Designing a minibinder against a DUF4406 protein

A threonine in a short loop offers a polar foothold among the leucines and isoleucines of this target, a DUF4406 domain-containing protein from Bacillota. All structures and binding outcomes here are computed predictions, not measurements.

Target sequence: MKQKEWLNGSGYYDPTAYQALKKLNYLPIVYICSSFSGDEVVNAELARQYAHFALEKGTIPITPNLLFPHIMNDLDVEGRQHALRVKLILLGRCKELWVFGDNLSEGMRQEIQRAKHRNMMIRWFSEDCQEVTR

Starting binder sequence: DDEEDEEDDEELDELLGEEERERDIIFLILLIIASAQELMKSSSSSLAKIIAAIYLYAIVRILPEYYNQ

Predicted structure:
């Protein structure tokens, strides 16, 4: 994992686009897996916190479930199924799946199962962003 | 023991026409942009610039792999 020089914006790294891109090649793209069942506002804020946590750990976090409920409301049945397929394709392009929380929703279970089938590294965290063994 | 998931990804791309592939690419870009926007909203101005650069790079990394399937 790269040190804080990326996230803090200090002059520790070369700011040129070429040098910045070379450092970015080593940052894993990780999919943030968390529940959106229950209180939507609380779950959205938690997902944002998980993404910031992952960013601080030297990753590029992807949180499609922050946008996904809003997209789904504007789509018909066929469009919703297409959006779900694209989300799973995006998941498969990520290097790791980071799962937050103890209560796994059905959507989270589907994402976990997909990651297992693709042999992705799965890391497990509590709601307080403490890595756990699972 | 479901090896079809790997084949499902390749079959999905193969069954999708050029038009649906373009829709998939646009949707992938939107999902990545939405992730960046949510982080930028809760970040300082200087951190937001770094996040924007990181997510532009993520798009570049993801799209060739998806498009070239």
């Amino acid at each position: 994992m790269k040190q804080k020089e990326w996230l803090n914006g200090s002059g520790y790294y070369d700011p040129t686009a070429y040098q910045a891109l070379k450092k970015l090649n080593y940052l894993p793209i990780v999919y943030i897996c968390s529940s959106f069942s229950g209180d939507e506002v609380v779950n959205a804020e938690l997902a944002r916190q998980y993404a910031h946590f992952a960013l601080e750990k030297g990753t590029i976090p992807i949180t499609p479930n922050l946008l996904f409920p809003h997209i789904m409301n504007d789509l018909d049945v066929e469009g919703r199924q297409h959006a779900l397929r694209v989300k799973l394709i995006l998941l498969g392009r990520c290097k790791e799946l980071w799962v937050f929380g103890d209560n796994l929703s059905e959507g989270m279970r589907q994402e976990i199962q997909r990651a297992k089938h693709r042999n992705m590294m799965i890391r497990w965290f509590s709601e307080d962003c403490q890595e756990v063994t699972r | 023991d479901d090896e079809e998931d790997e084949e499902d990804d390749e079959e999905l791309d193969e069954l999708l026409g050029e038009e649906e592939r373009e829709r998939d690419i646009i949707f992938l870009i939107l999902l990545i942009i939405a992730s960046a926007q949510e982080l930028m909203k809760s970040s300082s101005s200087s951190l937001a610039k770094i996040i924007a650069a990181i997510y532009l790079y993520a798009i570049v990394r993801i799209l060739p792999e998806y498009y070239n399937q």

The binder has 69 residues and two helices, and initially has no reliable placement on the target. Each variant is made from, and compared with, the best design so far, called the incumbent. Mutations always refer to the binder.

What happens when Glu3Leu, Asp13Ala and Ile54Ala are made together? The variant underperforms the starting design in silico. The first helix loses acidic groups and the second loses hydrophobic bulk, but neither design docks convincingly, so contacts offer no explanation.

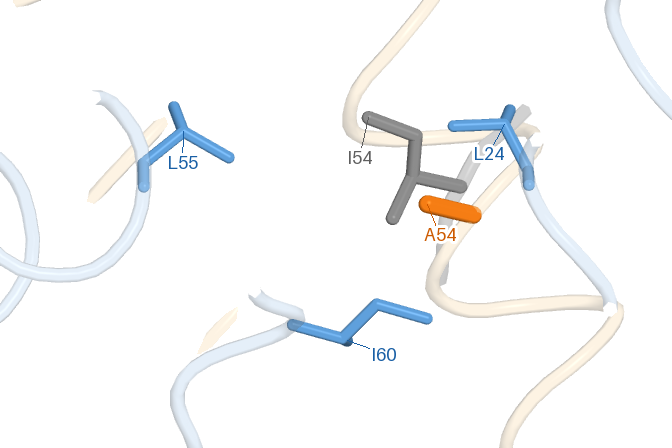
Ile54Ala, with the old side chain in gray, the new one in orange, and target Leu24, Leu55 and Ile60 in blue. Dashes in these pictures mark polar contacts in a single prediction; the text follows the consensus of the predictions, so the two can differ.

How do Asp2Glu and Ile50Val fare? They are predicted to be neutral and are not kept. Both are conservative, lengthening an acid in the first helix and shortening a branched side chain in the second, and the binder's placement stays uncertain.

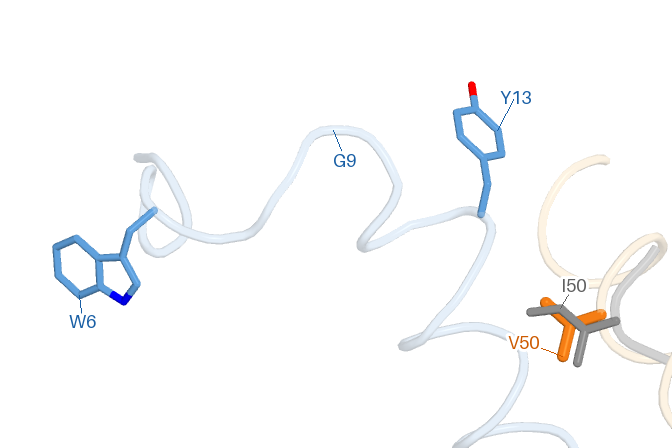
Ile50Val with target Trp6, Gly9 and Tyr13.

What follows from Tyr55Ile and Tyr66Phe in the second helix? The pair is predicted to weaken binding. Both positions give up a hydroxyl, and position 55 also loses its ring, without any dependable interface emerging.

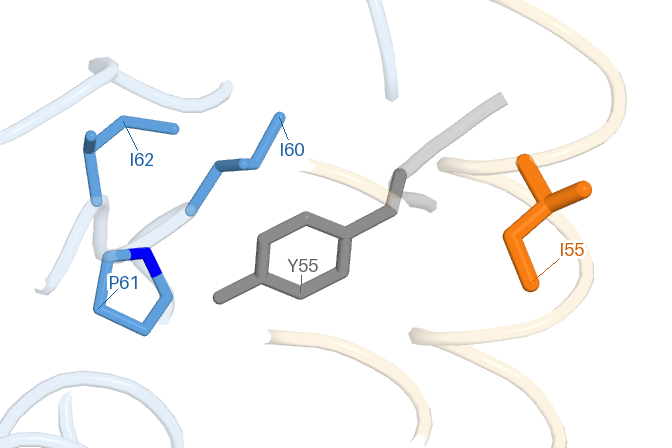
Tyr55Ile with target Ile60, Pro61 and Ile62.

What is the effect of Leu47Lys and Ile62Lys? This variant is inferior by the score. Charged side chains replace hydrophobic ones on the second helix and might be costly to bury, although neither design is placed firmly enough to confirm this.

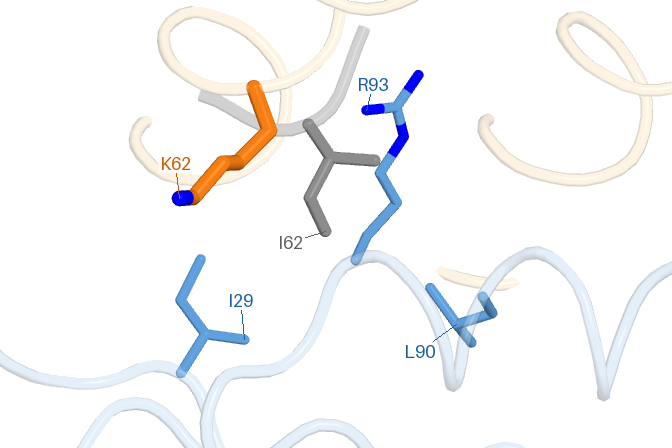
Ile62Lys with target Ile29, Leu90 and Arg93.

Where do Asp9Ser, Leu28Met and Gln69Asn leave the design? It performs about as well as the incumbent in silico, so the starting sequence stays. The variant does adopt a defined position, with Met28 of its first helix resting against target Leu90, while binder Ser9 and Asn69 make no lasting contact.

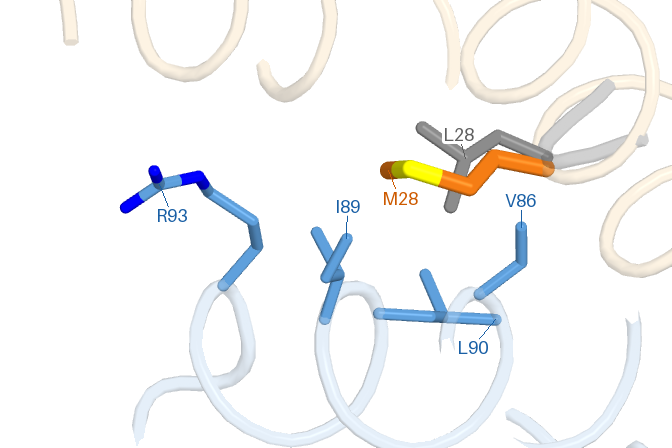
Leu28Met with target Val86, Ile89, Leu90 and Arg93.

What do Asp24Leu and Leu39Asn do? Together they are predicted to be deleterious. One site on the first helix turns hydrophobic and another turns polar, but there is no trustworthy complex from which to read a cause.

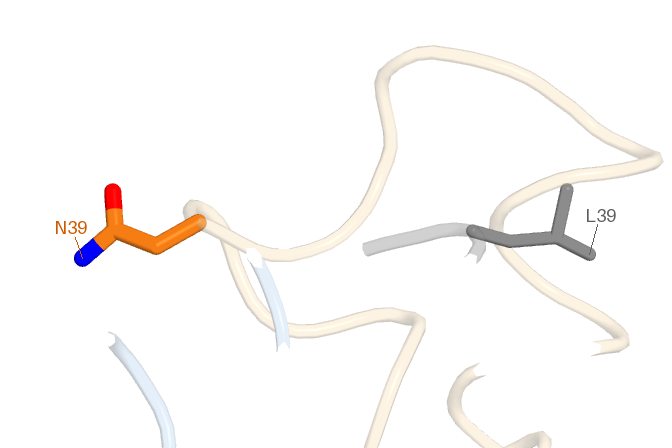
Leu39Asn, with the old binder laid onto the new pose and no target residue near enough to draw.

How does Tyr55Trp with Gln69Val compare? It underperforms in silico. A larger ring on the second helix and a hydrophobic final residue leave the docking as unresolved as before.

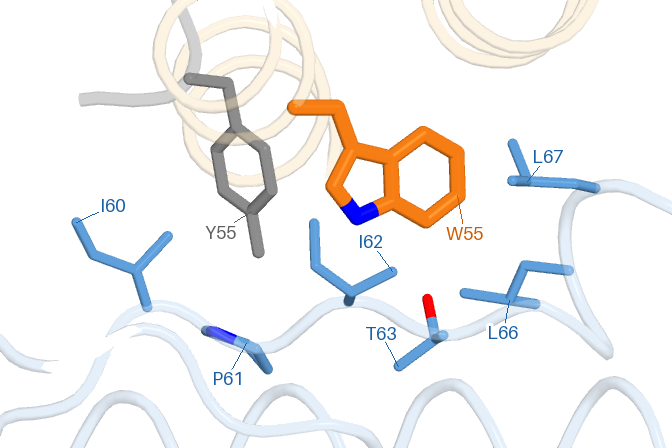
Tyr55Trp with target residues including Ile62, Thr63 and Leu67.

What comes of Leu12Val and Ile32Lys? They are predicted to weaken binding. The lysine interrupts a hydrophobic stretch of the first helix and could disturb the binder's own packing, but this is conjecture, as neither design has a settled placement.

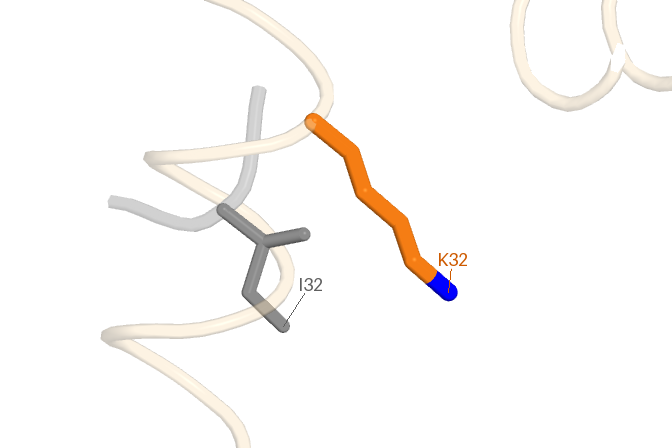
Ile32Lys, with the old binder laid onto the new pose and no target residue within drawing range.

And Leu12Lys combined with Arg61Leu? The result is inferior by the score, and the starting design remains the incumbent. Positive charge is added to the first helix and removed from the second, with no reliable contacts to interpret before or after.

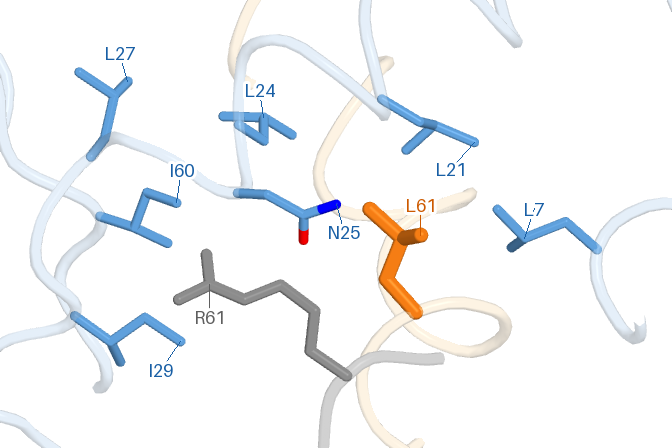
Arg61Leu with target residues including Leu24, Asn25, Leu27 and Ile29.

What happens with Ala53Ile, Tyr55Asn and Leu56Tyr in the second helix? This variant outperforms the incumbent in silico and replaces it. The previously unplaced binder now docks, its Asn55 hydrogen bonding to the backbone and side chain of target Thr63 and lying against target Leu67. An amide can both donate and accept hydrogen bonds, which plausibly suits this loop. Binder Ile53 and Tyr56 make no consistent target contact, though they may contribute indirectly.

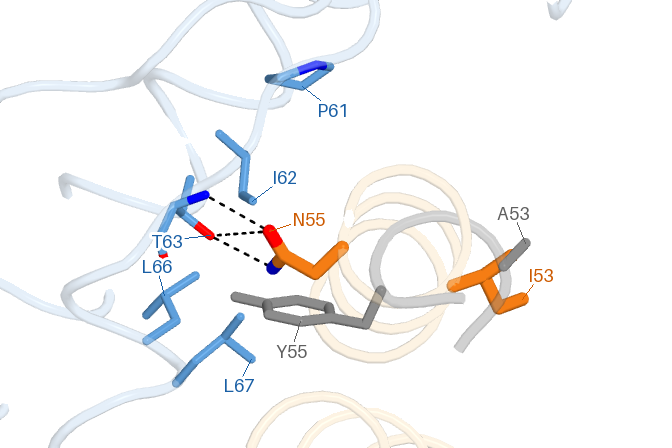
Tyr55Asn and Ala53Ile, with the old binder laid onto the new pose and target residues including Ile62, Thr63 and Leu67.

What do Leu39Tyr and Leu47Ile change? They are predicted to strengthen binding greatly, and both are carried forward. Binder position 39 has no persistent target contact in either form. On the second helix, Leu47 lay against target Arg48 and His52, whereas Ile47 keeps only the histidine.

Elsewhere, binder Ala34 meets target Leu67, binder Gln37 hydrogen bonds to target His70, and binder Lys41 approaches the like-charged target Arg48. Binder Phe27 leaves target Ile71, and binder Ala48 leaves target Arg48. The gain may therefore reflect a reseating of the helices, attributable to neither mutation alone.

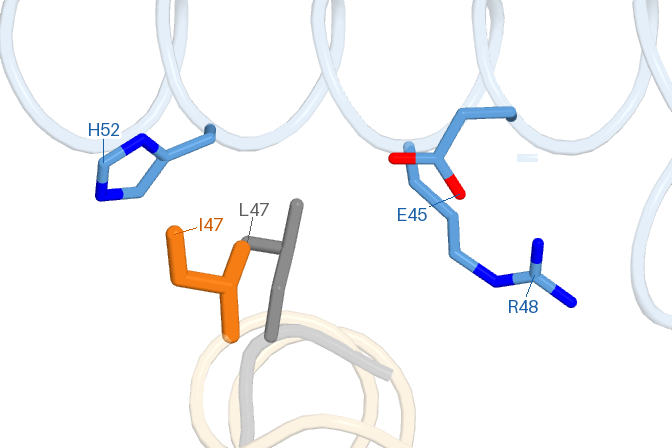
Leu47Ile with target Glu45, Arg48 and His52.

How does the design respond to Arg23Asn, Leu30Tyr and Lys41Gln? The set is predicted to be strongly deleterious and is discarded. In the incumbent's first helix, Arg23 forms a salt bridge with target Glu78 and leans on target His82, while Leu30 grazes target Ile71. The variant has no clear placement. Losing the bridge or adding a bulky ring may outweigh any relief of repulsion between binder loop residue Lys41 and target Arg48.

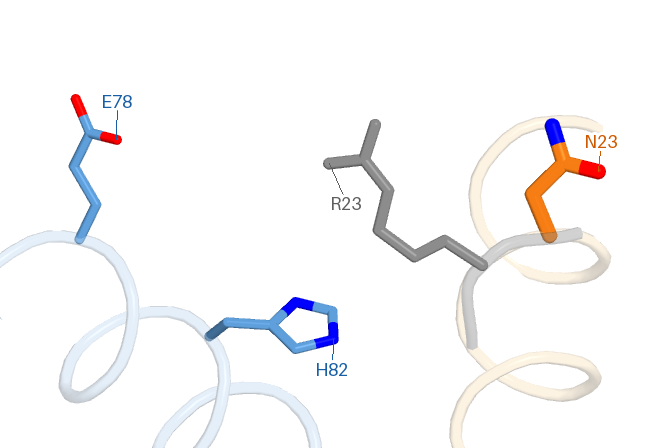
Arg23Asn with target Glu78 and His82.

What do Glu3Leu and Ile54Ala do in the present incumbent? The variant is superior by the score and takes over. Binder position 3 stays out of the interface. Binder Ile54 touched target Leu55, Ile60 and Pro61; alanine keeps only the proline, and binder Ile59 now reaches target Ile62. The smaller side chain may let the helix settle differently. These same mutations underperformed alongside Asp13Ala in the starting design, so their value appears to depend on context.

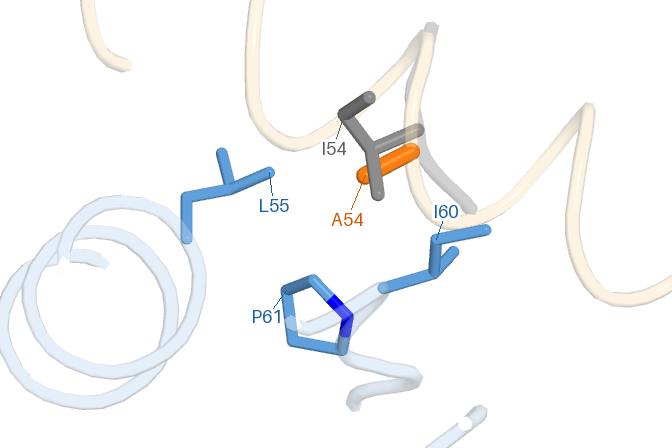
Ile54Ala with target Leu55, Ile60 and Pro61.

What results from Ile51Ala, Asn55Ser and Arg61Glu? The variant underperforms badly in silico, and its docking becomes uncertain. In the incumbent, Ile51 sits against target Ala51 and His52, and Asn55 bonds to target Thr63 while touching target Ile62 and Leu67. Binder Arg61 hydrogen bonds to the backbone of target Leu24 and Leu27 and rests on target Ile29. Alanine fills less space, serine has less reach, and glutamate cannot donate to backbone carbonyls, so any of them could be responsible.

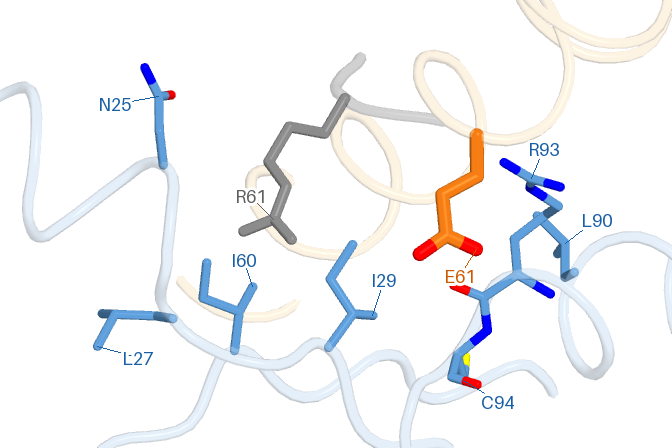
Arg61Glu, with the variant laid onto the earlier design's pose and target residues including Asn25, Leu27 and Ile29.

How about Asn55Lys, Ala58Pro and Arg61Ile? They are predicted to weaken binding sharply, and the incumbent stands. No dependable complex remains. Lysine replaces the amide facing target Thr63, and isoleucine cannot reproduce arginine's hydrogen bonds to the target backbone. Proline may also kink the second helix where binder Ala58 nestles against target Ile29 and Ile62. These effects cannot be separated.

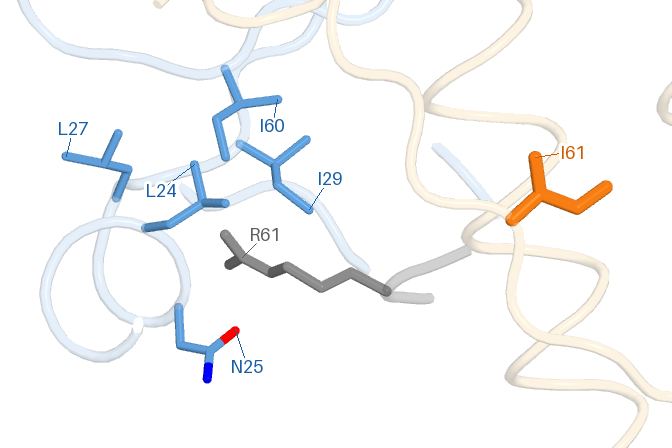
Arg61Ile, with the variant laid onto the earlier design's pose and target residues including Leu24, Leu27 and Ile29.

What is the effect of Glu4Leu, Ala36Ile and Pro64Arg? They are predicted to be beneficial and are kept. None of these positions steadily touches the target before or after, so contacts do not explain the gain. Removing proline from the second helix may stabilize it, but no variant isolates that change.

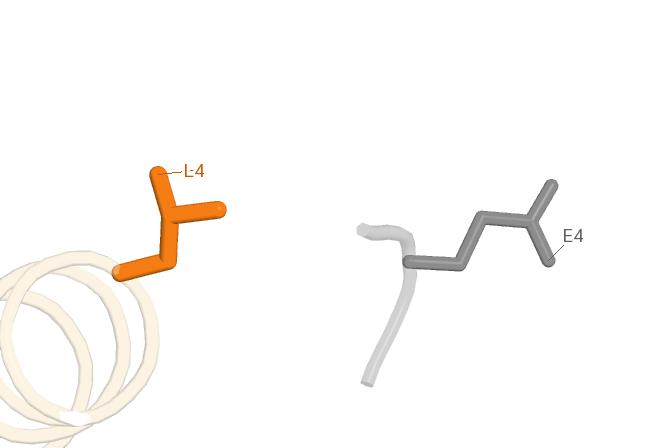
Glu4Leu, with the old binder laid onto the new pose and no target residue close enough to show.

This last variant is the best overall and far outperforms the start in silico. It carries Glu3Leu, Glu4Leu, Ala36Ile, Leu39Tyr, Leu47Ile, Ala53Ile, Ile54Ala, Tyr55Asn, Leu56Tyr and Pro64Arg.

Final binder sequence: DDLLDEEDDEELDELLGEEERERDIIFLILLIIASIQEYMKSSSSSIAKIIAIANYYAIVRILREYYNQ

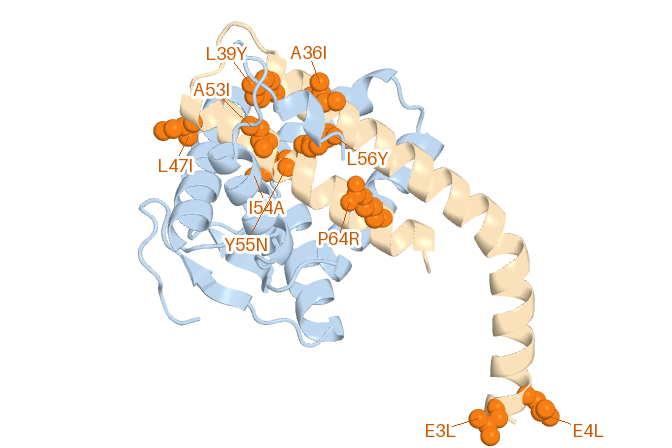
The final complex, with the target in pale blue, the binder in pale orange, and side chains that differ from the start as orange spheres.

On the binder's second helix, the predictions favor hydrogen bonds set within hydrophobic packing: asparagine at 55 for target Thr63, and arginine at 61 for the backbone of target Leu24, Asn25 and Leu27. Around them, the binder places small alanines at 54 and 58 and isoleucines at 47, 51, 59 and 62. Binder Tyr57 hydrogen bonds to target Asn25, and binder Glu65 pairs with target Arg93.

On the first helix, the favored design uses hydrophobic Phe27, Leu28 and Leu31 to cover the target surface around Leu67, Ile71, Val86 and Leu90. Complementary charges border this patch: binder Glu20 and Asp24 meet target Arg85, binder Arg23 meets target Glu78, and binder Glu38 meets target Arg48. Many of these positions are supported only by modelled contacts.

Although the mutations come in groups, the predictions argue against replacing binder Arg23, Asn55 or Arg61, putting lysine at hydrophobic positions 32, 47 or 62, shrinking Ile51, or placing proline where the second helix meets the target.